# Reading the interface of a minibinder for a YezG family protein

We begin with a 64-residue minibinder that has no reliably predicted position on its target, a YezG family immunity protein from Massilia aquatica. Every structure and outcome here is computed, and none has been tested by experiment.

Target sequence: MVDPDQFEIMQKIVDDALTGVESGWQELIITYHVDDEMSDFVSSYIVEEGGGIMEKSARMTHQMDRLLRELRKDLAQRGKPLFSRLRLHLFANGKFDTSYGYDDVDWPALFKKDWQFFPGSGFKKSS

Starting binder: GKNITIEELKELLKELKEMSEEESDEVLKKVNPNVIKFPSEDPYRRYAMPMGGKTVYFRIPKQQ

A model of the two together, with the target as the first chain:
Amino acid sequence: MVDPDQFEIMQKIVDDALTGVESGWQELIITYHVDDEMSDFVSSYIVEEGGGIMEKSARMTHQMDRLLRELRKDLAQRGKPLFSRLRLHLFANGKFDTSYGYDDVDWPALFKKDWQFFPGSGFKKSS
Amino acid sequence: GKNITIEELKELLKELKEMSEEESDEVLKKVNPNVIKFPSEDPYRRYAMPMGGKTVYFRIPKQQ
Repeated sequence: MVDPDQFEIMQKIVDDALTGVESGWQELIITYHVDDEMSDFVSSYIVEEGGGIMEKSARMTHQMDRLLRELRKDLAQRGKPLFSRLRLHLFANGKFDTSYGYDDVDWPALFKKDWQFFPGSGFKKSS
Repeated sequence: GKNITIEELKELLKELKEMSEEESDEVLKKVNPNVIKFPSEDPYRRYAMPMGGKTVYFRIPKQQ
């Protein structure tokens, strides 16, 4: 049974993430890192374009950061550990998966790394 | 122009927590003129700082 408040927060996150995303998108990933003082999130999606699959950056907003902080607070209030990482993977059919991490964030390593968000075989990246 | 590293920002936050809002805002602007301050979200002041190709969000507790 899904708690109504938790469902509402996730729905708002999904709605905000899709703002400005091109029609025909297939998958979207949000990666979020956070500790007591700071946070960082990046979002990308893929869309079929020009006979291939293209990866594009989604917009980054203060609202998304606030919603992710609300989710973290809500889960902690329900007795879950404070997550330090979240990966949200959204599909065009409305399904989504979440994955949480709890280890300390290595901020220097995070800010040095430049990697592809959709590393699956069979997808071509264009940016 | 100087670029503060994420490590330097983490250390600076420890000092900013002990300053008044006016002092801390002046320090942040001096460190990075592009820092953005968001509307207050009690009990925190919230900011975003561009750092290379990324933007970090951070918070400082309000003094009482």

Each candidate carries one binder mutation and is compared with the baseline, the best design so far.

## 1. K54R

What happens if K54, on the binder's third strand, becomes arginine? Without a settled pose, the lysine has no contacts we can trust.

The candidate is predicted to bind far more tightly and becomes the baseline. R54 forms a salt bridge with target D40 and rests against target F111. Its broad, flat guanidinium group may suit these acidic and aromatic neighbours better than lysine's amine does.

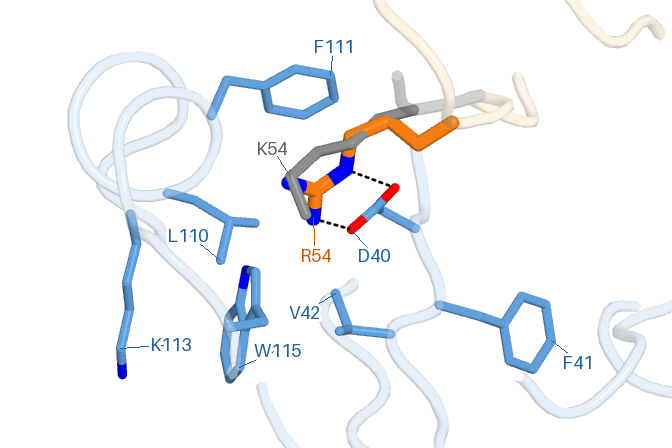
K54R near target D40 and F111, with the old side chain gray, the new one orange and target residues blue. The close-ups each come from a single predicted structure, whose polar contacts are dashed; the text counts only contacts that most of the models share.

## 2. E41W

Binder E41, in a loop, forms a salt bridge with target R66. How does tryptophan fare here?

It ranks far worse. W41 finds no lasting partner, binder Y57 loses touch with target T61, and binder R46 lies near the similarly charged target R69. The bulky ring may disturb the loop while leaving R66 without a compensating acid.

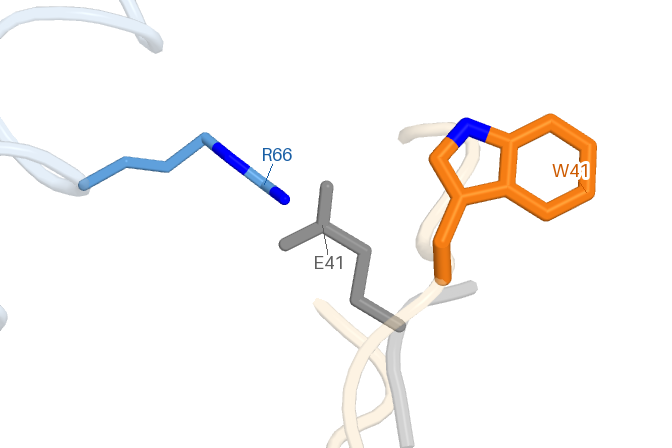
E41W beside target R66.

## 3. F58D

On the third strand, binder F58 lies against target M38. What does aspartate do in its place?

The mutation is predicted to impair binding severely, and the binder's position becomes uncertain. A small, charged group is probably a poor substitute for a ring covering a nonpolar methionine.

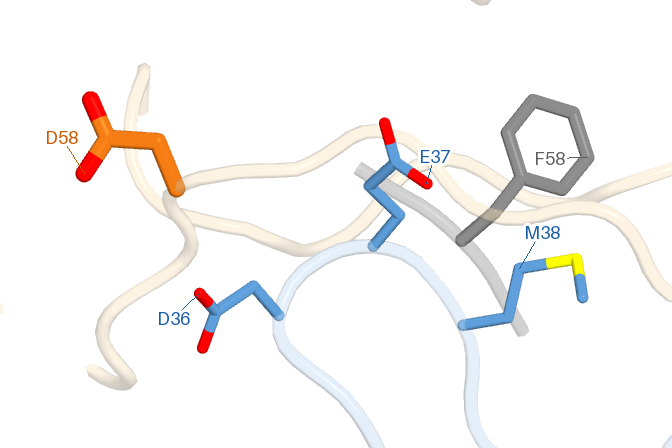
F58D laid onto the earlier pose, with target D36, E37 and M38.

## 4. Y57R

Binder Y57 pairs its backbone with target S39 and nestles among target F41, T61, H62 and D65. What if it becomes arginine?

Predicted binding is far weaker, again with no dependable pose. Although D65 offers an opposite charge, this site seems to need the shape of the ring.

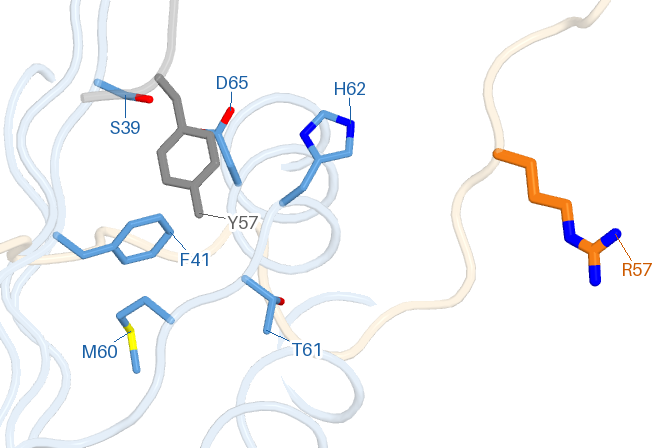
Y57R laid onto the earlier pose, with target S39, F41, T61, H62 and D65.

## 5. E41D

What if binder E41, the partner of target R66, is shortened to aspartate?

The candidate ranks about the same, and the baseline stands. D41 makes no steady target contact, but binder D42 takes over the salt bridge, while binder R46 sits near target R69. The loop apparently can supply its acid from either position.

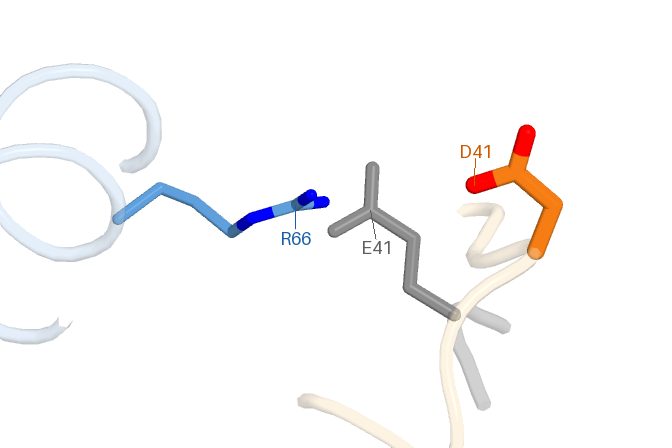
E41D beside target R66.

## 6. R46Y

Binder R46, on the second strand, leans on target H62. What follows from a tyrosine here?

R46Y is predicted to improve binding and joins K54R in the baseline. Y46 lies against both H62 and R66 of the target. Binder D42 bridges to R66 and binder Y57 gains a hydrogen bond to the target's M60 backbone, though binder V56 leaves target M38. A neutral ring plausibly suits this arginine-rich helix better than another positive charge.

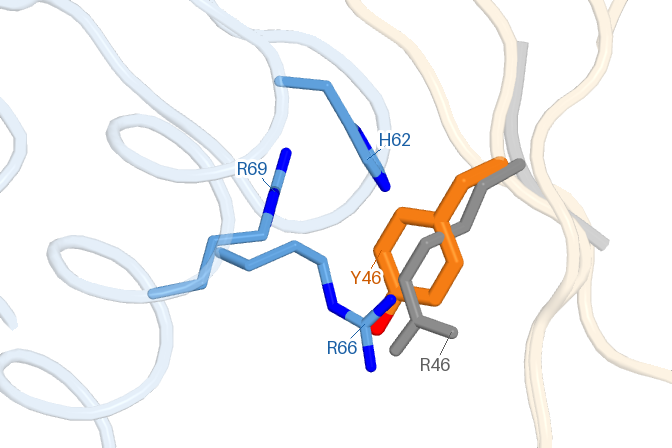
R46Y with target H62, R66 and R69.

## 7. Y57T

Binder Y57 now touches target F41, T61, H62 and D65 and hydrogen-bonds to the backbones of S39 and M60. How does threonine, which also bears a hydroxyl, compare?

It ranks far worse. T57 keeps the backbone pairing and adds a hydrogen bond to S39, but the other contacts vanish, and binder Y46 loses H62. Together with Y57R, this suggests that the ring's fit matters greatly.

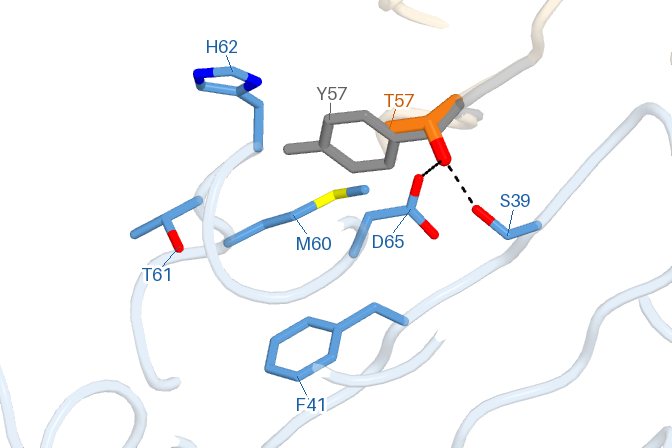
Y57T with target S39, F41, M60, T61, H62 and D65.

## 8. K10V

In the binder's first helix, K10 forms salt bridges with target D35 and E37 and touches target M38 and W107. What does valine change?

Predicted binding is essentially unchanged, and K10 stays. V10 gives up both salt bridges but still meets M38 and W107, so nonpolar contact may be this position's main contribution.

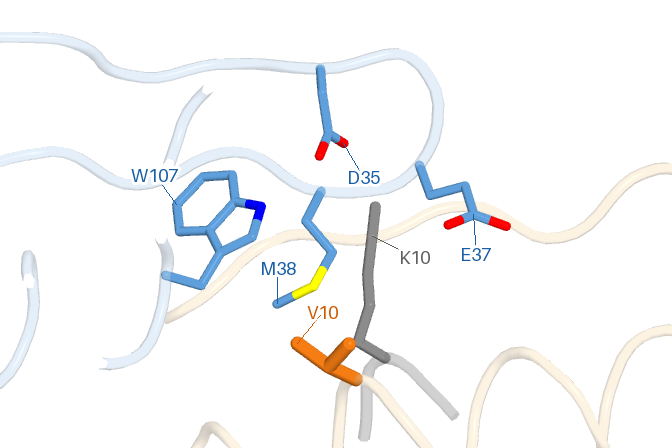
K10V with target D35, E37, M38 and W107.

## 9. R54Y

Binder R54 engages target D40 and F111. How does an aromatic tyrosine do there?

This candidate is predicted to bind far more weakly. Y54 still touches F111, but the salt bridge is gone. Binder Y57 also loses its bond to target M60, while binder V56 regains target M38. Contact with F111 apparently cannot make up for the missing charge pair.

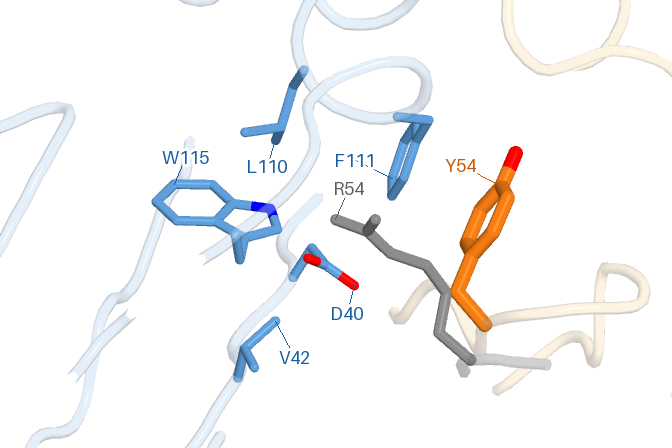
R54Y with target D40, L110, F111 and W115.

## 10. Y46I

Binder Y46 spans target H62 and R66. What if it becomes isoleucine?

The mutation is predicted to impair binding. I46 reaches only H62, and binder Y57 loses its bond to target M60. Binder E41 replaces D42 as the partner of R66 and hydrogen-bonds to H62, and binder L13 meets target E37. These gains seem not to repay the loss of the ring's reach.

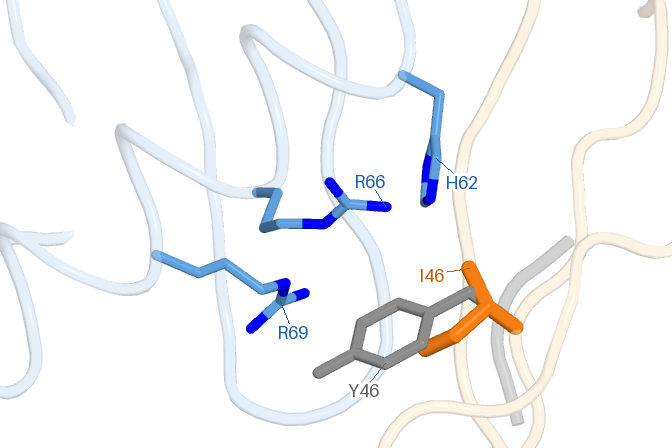
Y46I with target H62, R66 and R69.

## 11. R54V

Valine is common in strands. What happens when it replaces binder R54, the partner of target D40 and F111?

The candidate ranks far worse. V54 touches F111 and binder I6 picks up target P108, but the bridge to D40 is lost. As with tyrosine, that loss is the likely cost.

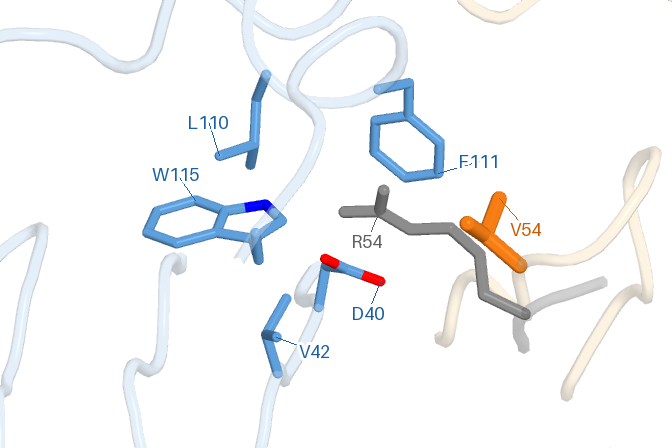
R54V with target D40, L110, F111 and W115.

## 12. R59V

Binder R59, on the third strand, makes a salt bridge and a backbone hydrogen bond with target D36. It pairs backbones with target E37 and touches E37 and R69, but lies near the positive charges of target R69 and R72. How does valine compare?

Predicted binding is weaker. V59 keeps the pairing and the contacts with E37 and R69, and binder V56 meets target M38, but both links to D36 disappear. They probably outweigh any repulsion that is relieved.

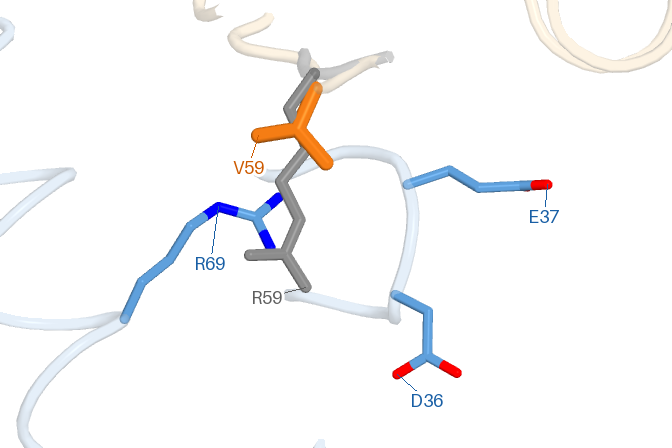
R59V with target D36, E37 and R69.

## 13. F38H

On the first strand, binder F38 rests against target H62. What does histidine's smaller, more polar ring do?

It is predicted to impair binding greatly. The pose shifts, binder H38 holds no consistent target contact, and binder Y46 loses target R66. Phenylalanine may help seat this side of the binder.

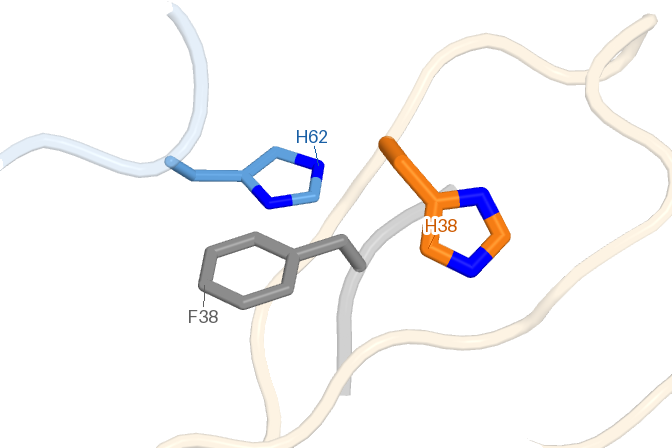
F38H beside target H62.

## 14. F38T

And what if binder F38, the ring against target H62, becomes threonine?

This too ranks far worse. T38 touches target R66 instead, and binder Y46 loses both H62 and R66, although binder M51 reaches target F111. Both replacements suggest that a large nonpolar ring here supports the contacts of Y46.

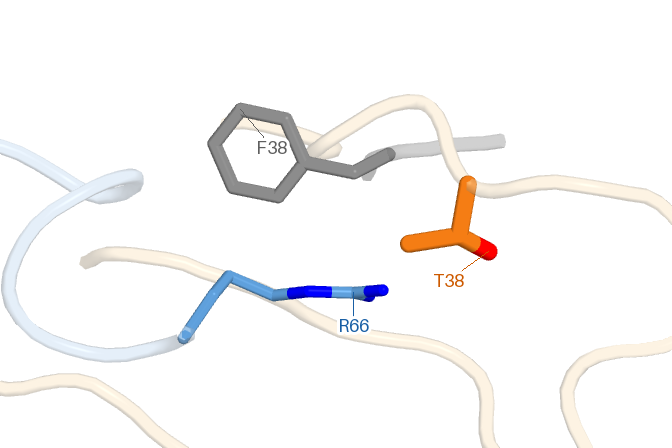
F38T near target R66, with the old binder laid onto the new pose.

## 15. L9V

Binder L9, in the first helix, presses on target M38. What does the shorter valine do?

The candidate is predicted to bind more weakly. V9 only grazes M38, even as binder V56 meets that residue and binder R54 hydrogen-bonds to the target's L110 backbone. Leucine's extra length probably makes the closer fit.

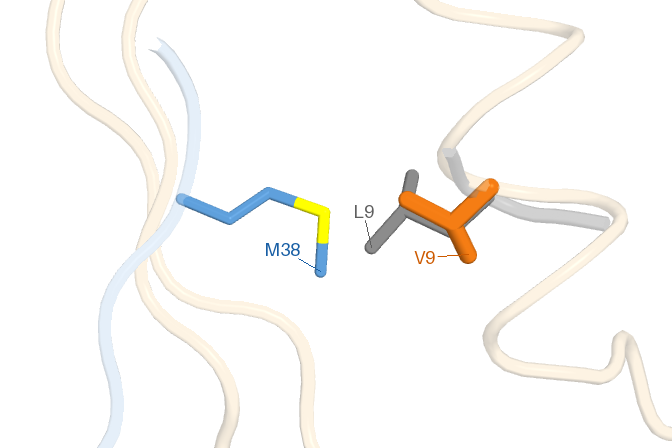
L9V beside target M38.

## 16. R54G

What happens when glycine removes the side chain of binder R54, which meets target D40 and F111?

Predicted binding is far weaker. G54 loses both partners and just brushes target W115, while binder I6 and V56 gain target P108 and M38, respectively. The missing salt bridge is again a likely cause, perhaps compounded by a more flexible strand.

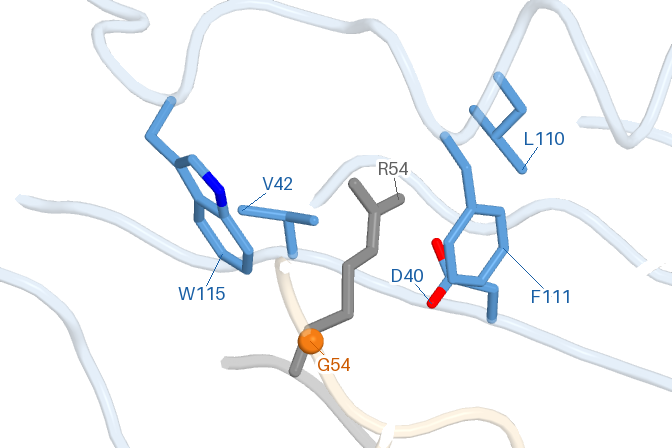
R54G with target D40, F111 and W115.

## What this target wants

The best design carries K54R and R46Y. It ranks far better than the start and has a confidently predicted interface.

Final binder: GKNITIEELKELLKELKEMSEEESDEVLKKVNPNVIKFPSEDPYRYYAMPMGGRTVYFRIPKQQ

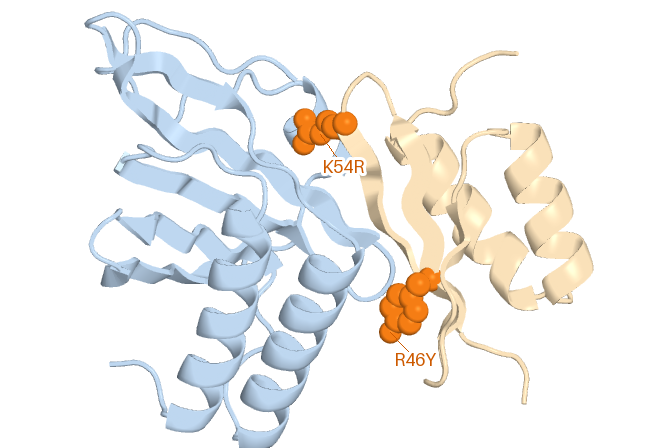
The final complex, with the target pale blue, the binder pale orange and the side chains changed by K54R and R46Y as orange spheres.

The predictions favor a binder whose third strand pairs with the target backbone at E37 and S39. That strand does best with arginine at 54 for target D40 and F111, tyrosine at 57 for the site around F41 and H62, and arginine at 59 for D36.

They also favor nonpolar cover for target M38, supplied by binder F58 and L9 along with I6 and L13. Against the target's H62 and R66, they favor the rings of binder F38 and Y46, with a loop acid nearby. Binder positions 10 and 41 have some freedom, accepting valine and aspartate respectively.

The changes to avoid, on these predictions, are replacing the rings at binder positions 38, 46, 57 and 58 with smaller or charged groups, giving up either arginine at 54 or 59, shortening L9, and putting tryptophan at 41.